A valine set between two prolines lies in one strand of the target, a YlxR family protein from Thermodesulfobacteriota.

Target sequence: MRNPARSSREKQMVRTCVGCGGKFTKSELIRYVWCDSGPVPDPAQRALGRGAYCCKQKKCSDRFLKKRKIWRRVFRLSSDL

Starting nanobody: QVQLQESGGGLVQAGGSLRLSCTVSGRDLDYSPLGWFRQAAGKGREFVAAMYWIIDRTYHTDSVKGRFTISKDSAKNTMYLQMNSLKPEDTAVYYCAHLEYIDPGRNRFEKINWGQGTQVTVSS

The predicted pose of the binder on its target:
């Protein structure tokens, strides 16, 4: 019913993109969470678990989503997982 | 904001094949899952298959595994459902859907919106 309007806390909420290292506002980024064997997008930012943020540029998302080496660090995965 | 338009339904004999299409327009398509649901006469809508657009992750309900395949063509902004070895039990209205998230292990899907539906009828 009520569409969430823009928050009165629209102050800069800056996060670092895991793909390029640039700093962006939260609205410029997509949150990803770990699911089974890899990251999945969480555009509503409601999924449980540790999140990683990546800017919407295709170059950055492709780099992040194809570089399995960095997933363990970004999501703080144990060696047993 | 996401518009969904199904096509490809029709009448087909048992054992036959049919390919449904769902053309998607609007923004934020890439980051939310898309899925296929179906509704047989007198029943509720049931999950058939789903996928994410930007990752290689798909899900199929058990009753269609090996027979139905969800896929996409990014150049055409179109999701497909290839249905092979069709049975009369597959007769239903098929809907594509824009979903908020997928939890197939708990059979939970939160939808954002549906397409108009396309009828699939499988005769003996």
């Amino acid at each position: 019913m009520r569409n969430p309007a823009r928050s009165s806390r629209e102050k800069q909420m800056v996060r670092t993109c895991v793909g390029c290292g640039g700093k962006f506002t939260k609205s410029e980024l997509i949150r990803y969470v770990w699911c089974d064997s890899g990251p999945v997008p969480d555009p509503a930012q409601r999924a449980l678990g540790r999140g990683a943020y990546c800017c919407k540029q295709k170059k950055c998302s492709d780099r992040f989503l194809k570089k399995r080496k960095i997933w363990r660090r970004v999501f703080r995965l144990s060696s047993d997982l | 904001q996401v518009q969904l338009q199904e096509s490809g339904g029709g009448l087909v004999q048992a054992g036959g094949s049919l390919r449904l299409s769902c053309t998607v327009s609007g923004r934020d398509l890439d980051y939310s899952p898309l899925g296929w649901f179906r509704q047989a006469a007198g029943k509720g809508r049931e999950f058939v298959a789903a996928m994410y657009w930007i990752i290689d992750r798909t899900y199929h309900t058990d009753s269609v595994k090996g027979r139905f395949t969800i896929s996409k063509d990014s150049a055409k902004n179109t999701m497909y459902l290839q249905m092979n070895s069709l049975k009369p039990e597959d007769t239903a209205v098929y809907y594509c859907a824009h979903l908020e998230y997928i939890d197939p292990g708990r059979n939970r899907f939160e939808k954002i919106n549906w397409g108009q539906g396309t009828q699939v009828t499988v005769s003996s």

All structures and binding effects here are model predictions, and experiments might show otherwise. Numbering runs sequentially along each chain, not by an antibody scheme. Every change is in the binder, and each variant is made from and compared with the running best, initially the starting nanobody.

Q: What is the call on Y52F and R57L in CDR2, with E100P in CDR3: keep, cut or indifferent?

A: Cut; predicted binding worsens. A hydroxyl and two charges go at once, so no single change can be blamed. Neither the start nor this variant settles into a reliable pose.

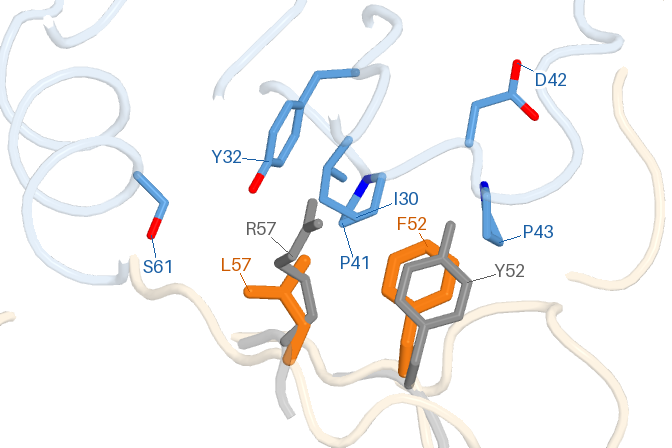
R57L and Y52F near target Y32, P41 and P43, with the old binder laid onto the new pose; old side chains are gray, new ones orange and target residues blue. These views use one predicted model apiece and draw its polar contacts as dashes; the text follows the consensus of the predictions, so the two can differ.

Q: Is it true that I55W would leave predicted binding unaffected?

A: No, it drops. The large indole may be too bulky for this CDR2 position, though the binder's placement is too uncertain to show a clash.

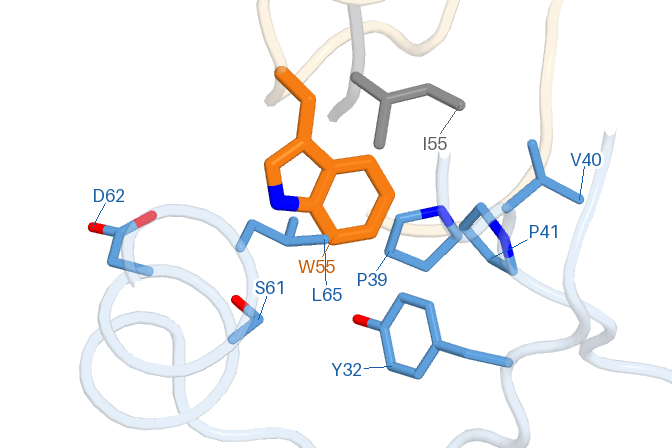
I55W with target P39, V40, P41 and L65.

Q: Does I55V improve modelled recognition of the target?

A: No, it stays about level, and the start remains the running best. Valine keeps isoleucine's branched, nonpolar character with one carbon fewer. The pose is still unresolved.

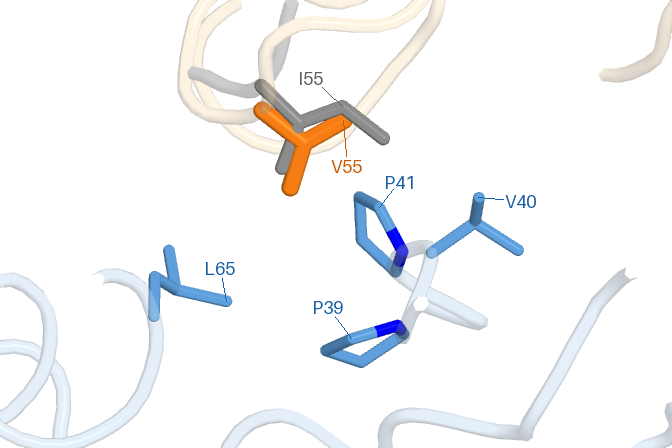
I55V with target P39, V40, P41 and L65.

Q: Is Y31M, in CDR1, expected to make the binder stickier?

A: No, likely less sticky. Flexible methionine replaces a flat ring and its hydroxyl, but there are no dependable contacts to say which loss matters.

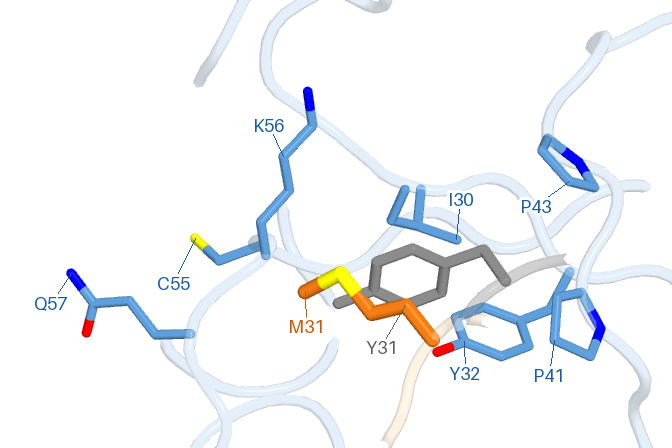
Y31M with target I30, Y32 and K56.

Q: Does Y52L reduce predicted affinity?

A: Yes, it does. Leucine keeps a greasy side chain in CDR2 while giving up the aromatic ring. Where the binder sits remains unclear.

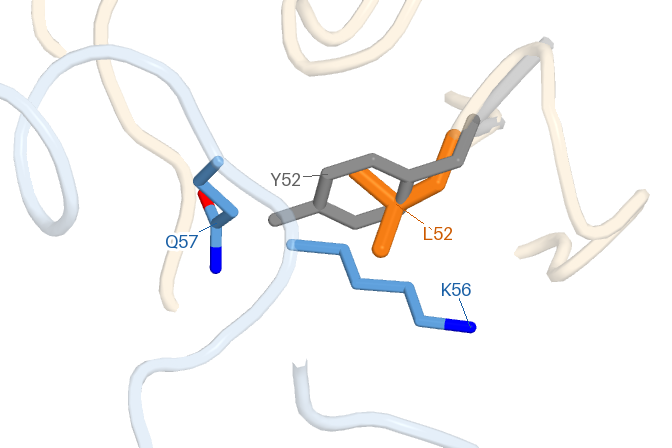
Y52L with target K56 and Q57, the old binder laid onto the new pose.

Q: For Y52N, which way does computed binding move?

A: Downward. A small polar amide does not replace the tyrosine successfully either, and again no trustworthy pose shows why.

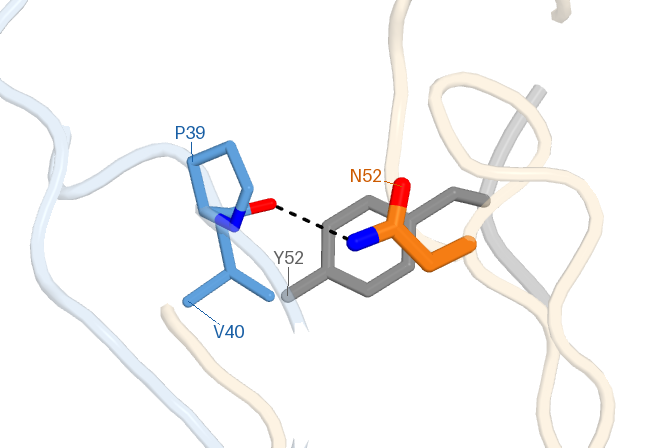
Y52N with target P39 and V40, the old binder laid onto the new pose.

Q: Keep, cut or indifferent on Y31V?

A: Cut; modelled binding worsens, still without a settled pose. Both methionine and valine fall short of tyrosine, suggesting that this CDR1 position needs more than hydrophobicity.

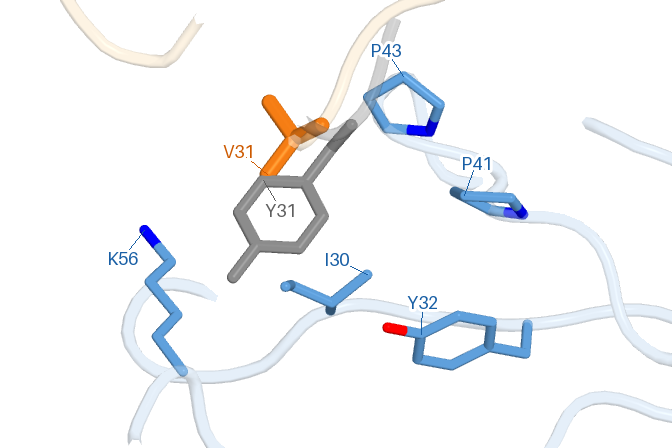
Y31V with target I30, Y32 and K56.

Q: Would S32I, Y52N and I55T together leave predicted binding unaffected?

A: No, it falls. CDR1 gains a nonpolar branch while CDR2 takes two small polar residues. Y52N is already unfavorable alone, and the uncertain pose reveals nothing about the other two.

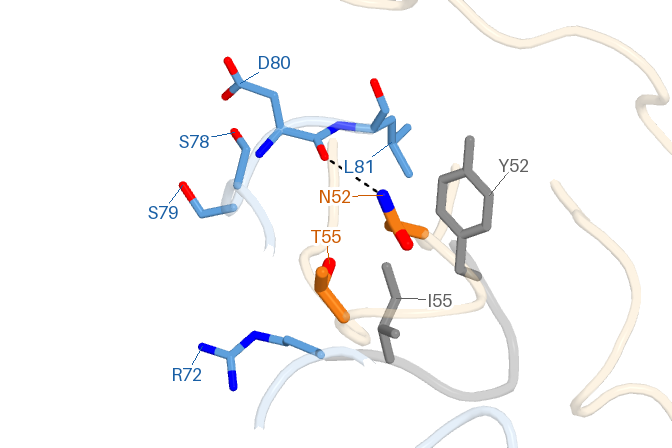
I55T and Y52N with target R72, D80 and L81, the old binder laid onto the new pose.

Q: Does S32L confer better computed recognition?

A: No, recognition worsens. Leucine adds bulk to CDR1 and removes a hydroxyl; with the binder still unplaced, either could be responsible.

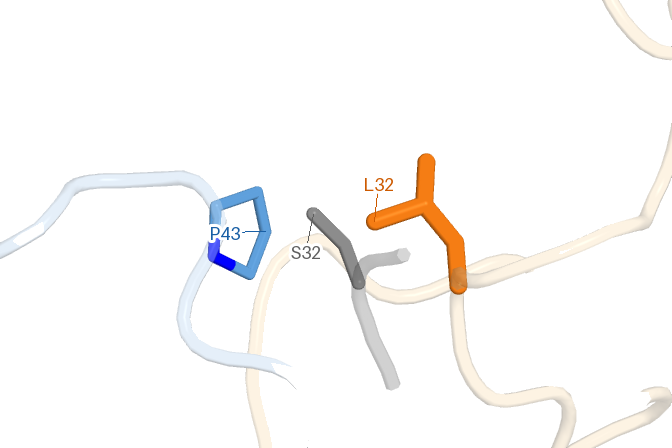
S32L with target P43.

Q: Is Y59F, in CDR2, predicted to make the binder stickier?

A: Yes, and it becomes the running best. A credible pose appears for the first time, with F59 against target C35, D36 and V40. Removing the hydroxyl plausibly lets the ring rest on the nonpolar cysteine and valine without burying a polar group.

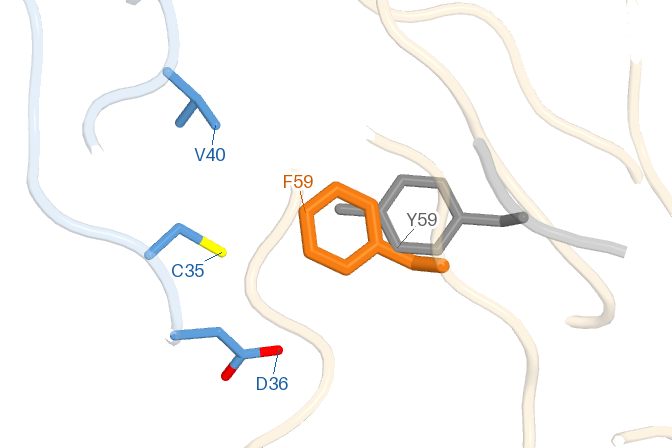
Y59F with target C35, D36 and V40.

Q: Does Y52T reduce the binder's modelled affinity?

A: Yes, sharply. Binder Y52 lies against target V40 and P41, and with threonine the pose is no longer reliable. In this setting, the shorter side chain probably covers too little of that nonpolar surface.

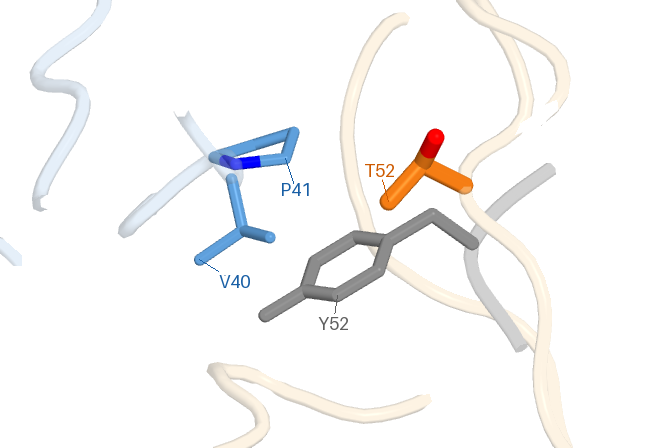
Y52T with target V40 and P41.

Q: In which direction does R57Y shift predicted binding?

A: Steeply downward. Binder R57 hydrogen-bonds to the backbone of target C35 and G38 while lying along G38 and V40. Tyrosine probably cannot match arginine's flexible reach and multiple donors, and the pose becomes uncertain.

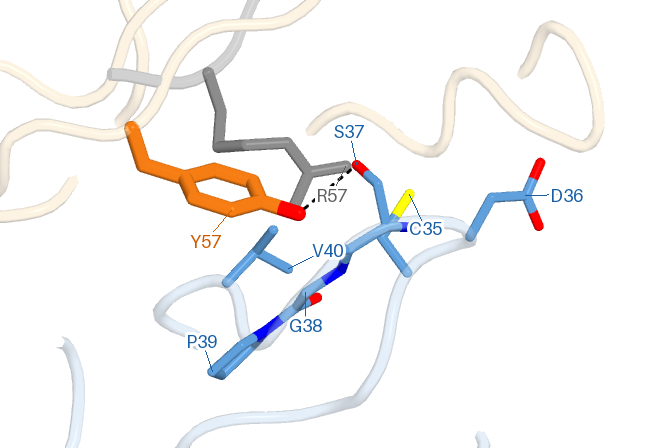
R57Y with target C35, G38 and V40.

Q: What is the call on Y52T and I55N, combined with Y101F in CDR3?

A: Keep; predicted binding improves, making this the running best. Binder T52 holds target P41 but not V40. Where I55 lay against V40 and P41, N55 hydrogen-bonds to the target's P39 backbone and touches L65. The ring at binder position 101 moves from target A47 to V40.

Elsewhere, binder I54 reaches target L65, I102 forms a backbone-to-backbone hydrogen bond with target L48, and D103 rests against that leucine, while binder Y31 leaves target P41. Since Y52T alone is harmful, its effect seems to depend on its companions, but none can be credited separately.

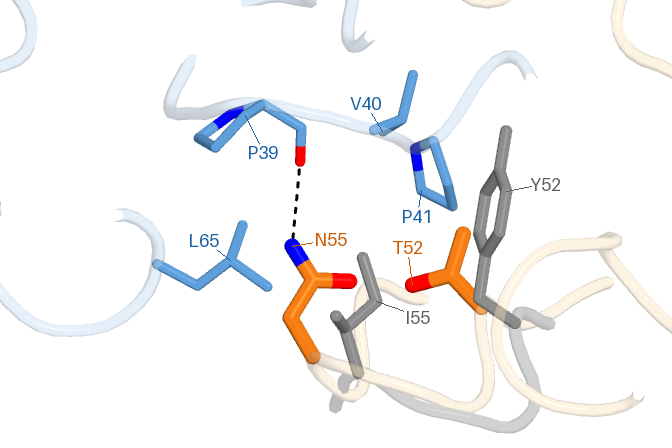
I55N and Y52T with target P39, V40, P41 and L65.

Q: Is it true that S32A would make no difference to computed binding?

A: No, it drops heavily and the pose loses definition. Binder S32 only grazes target P43, so direct contact does not explain this. Its hydroxyl may help shape CDR1.

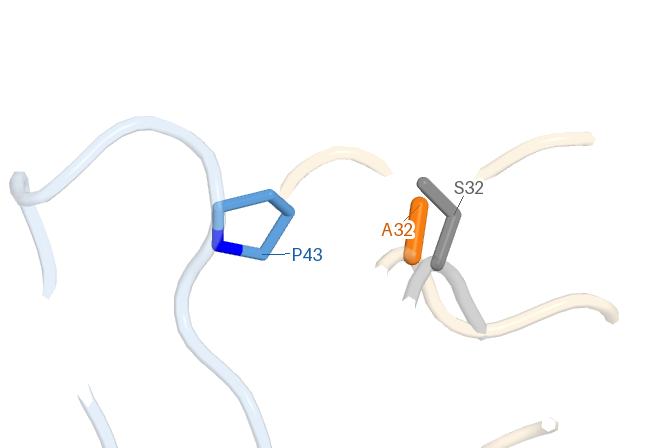
S32A with target P43.

Q: Do D30E in CDR1, T52N and F59Y together improve predicted recognition?

A: No, it becomes much worse, with no dependable pose. Beforehand, binder D30 brushes target P41, T52 rests on it, and F59 lightly touches target C35 and V40. Restoring the hydroxyl at 59 undoes an earlier gain, but the other changes may contribute.

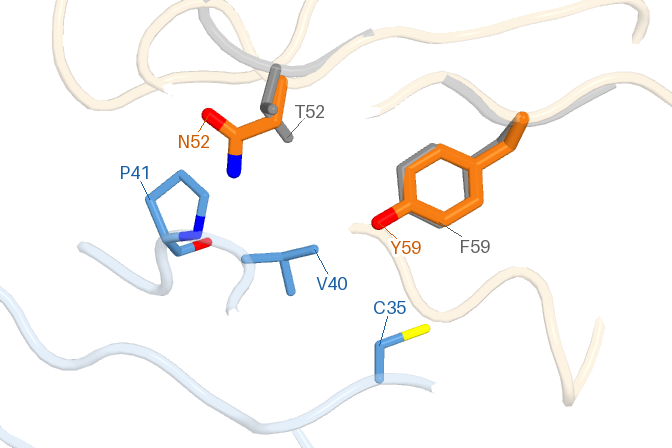
T52N and F59Y with target C35, V40 and P41, the variant laid onto the earlier design's pose.

Q: Is P33T, in CDR1, expected to make the binder stickier?

A: Yes, much stickier, and it becomes the running best. The proline has no consistent target contact, threonine only skims target P41, and binder E100 loses its contact with target A44. These contacts hardly account for the gain. Replacing proline frees the backbone and restores an amide hydrogen, which may let the loop sit better.

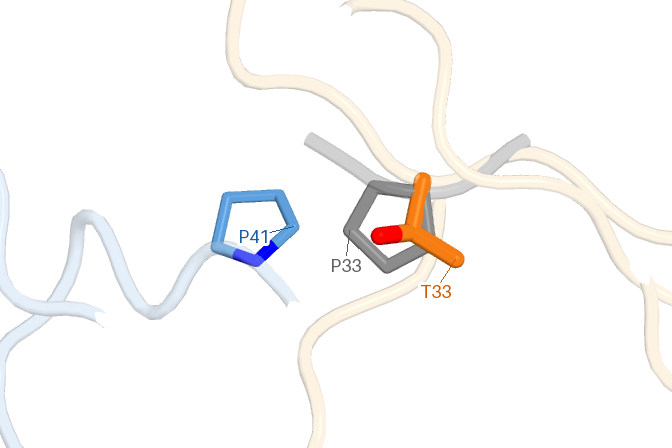
P33T with target P41.

Q: Do N55F, R57I and F101L together reduce predicted affinity?

A: Yes, greatly. Binder F55 meets target Y32 and L65 but lacks asparagine's hydrogen bond to P39. Binder I57 touches target G38 and P39, without arginine's bonds to the C35, G38 and P39 backbone. Binder L101 adds target V33 and C35 to the existing V40 contact.

Binder F59 also gains target D36, P104 trades target V40 for L48, and E110 loses its salt bridge to target R46. The new packing apparently cannot repay the lost polar bonds, though the three changes cannot be separated.

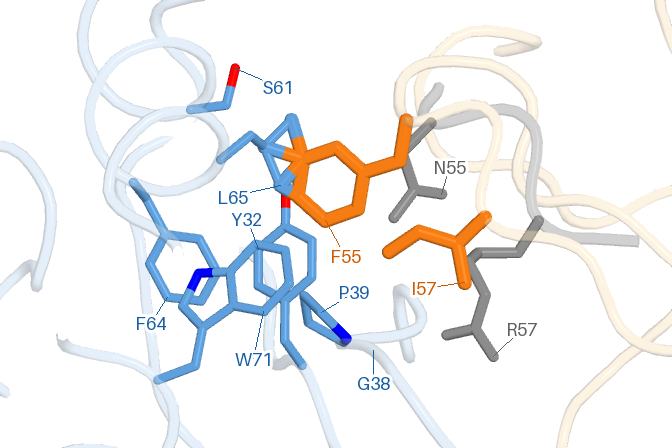
R57I and N55F with target Y32, G38, P39 and L65.

Q: For G105R, in CDR3, which way does modelled binding move?

A: Neither way appreciably, so the running best stands. Glycine brushes target C35, and arginine brushes C35 and D36. No salt bridge appears despite the nearby acid, so the new side chain probably stays mostly in solvent.

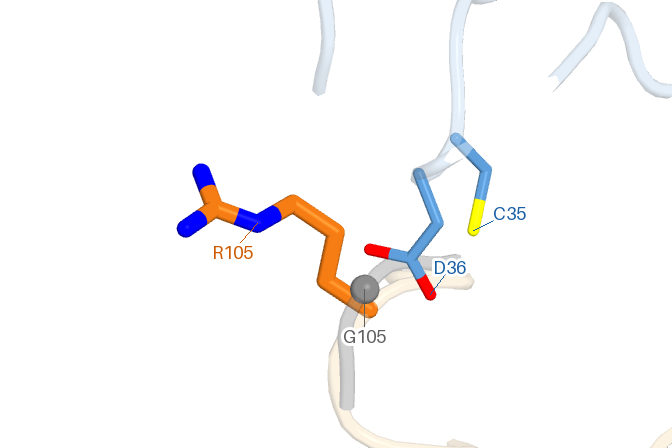
G105R with target C35 and D36.

Q: Keep, cut or indifferent on T52S?

A: Cut; predicted binding is far worse. In the running best, threonine rests on target V40 and P41, whereas serine scarcely reaches P41. Binder R57 and P104 also lose V40, and Y31 loses its hydrogen bond to the target's K56 backbone. In this arrangement, threonine's methyl group seems to support packing well beyond its own position.

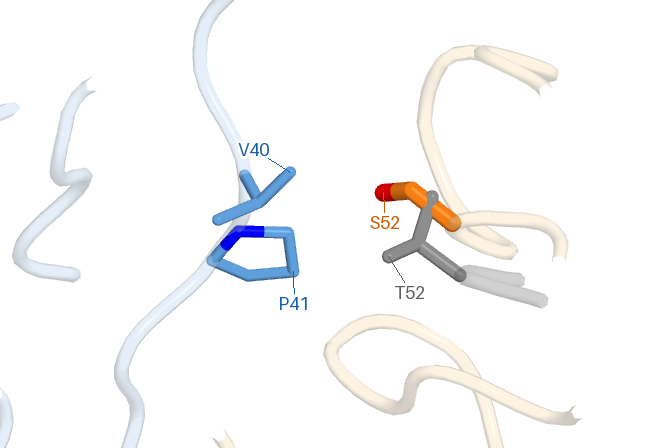
T52S with target V40 and P41.

The best design overall carries P33T, Y52T, I55N, Y59F and Y101F. It has a confidently modelled interface and is predicted to bind far better than the start.

Final sequence: QVQLQESGGGLVQAGGSLRLSCTVSGRDLDYSTLGWFRQAAGKGREFVAAMTWINDRTFHTDSVKGRFTISKDSAKNTMYLQMNSLKPEDTAVYYCAHLEFIDPGRNRFEKINWGQGTQVTVSS

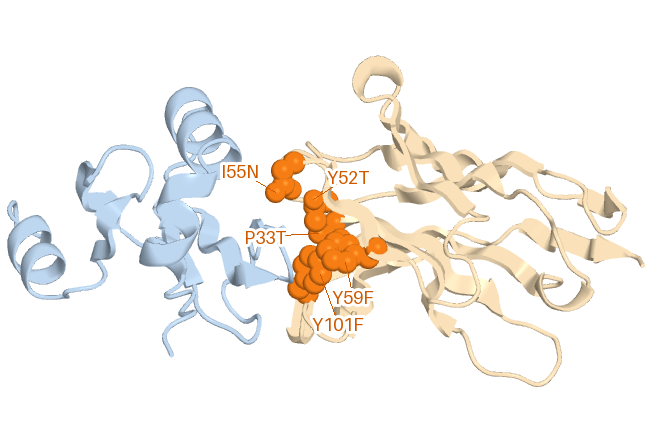
The whole final complex, with the target pale blue, the binder pale orange and side chains that differ from the start as orange spheres.

Q: What does this target want from a binder?

A: The predictions favor nonpolar cover over target V40, supplied by binder T52, F59, F101, P104 and the stem of R57. They also favor hydrogen bonds to the adjacent target backbone: arginine at binder position 57 reaches C35, G38 and P39, and asparagine at 55 reaches P39. Around this core, binder Y31 holds target I30 and K56, I54 meets target L65, I102 and D103 engage target L48, and E110 pairs with target R46.

Phenylalanine is preferred to tyrosine at binder position 59, threonine to proline at 33, and serine to alanine or leucine at 32. Threonine at 52 is favored only in the company of N55 and F101. The models argue against shrinking it to serine, replacing Y31 with methionine or valine, or trading the hydrogen-bond donors at 55 and 57 for nonpolar side chains.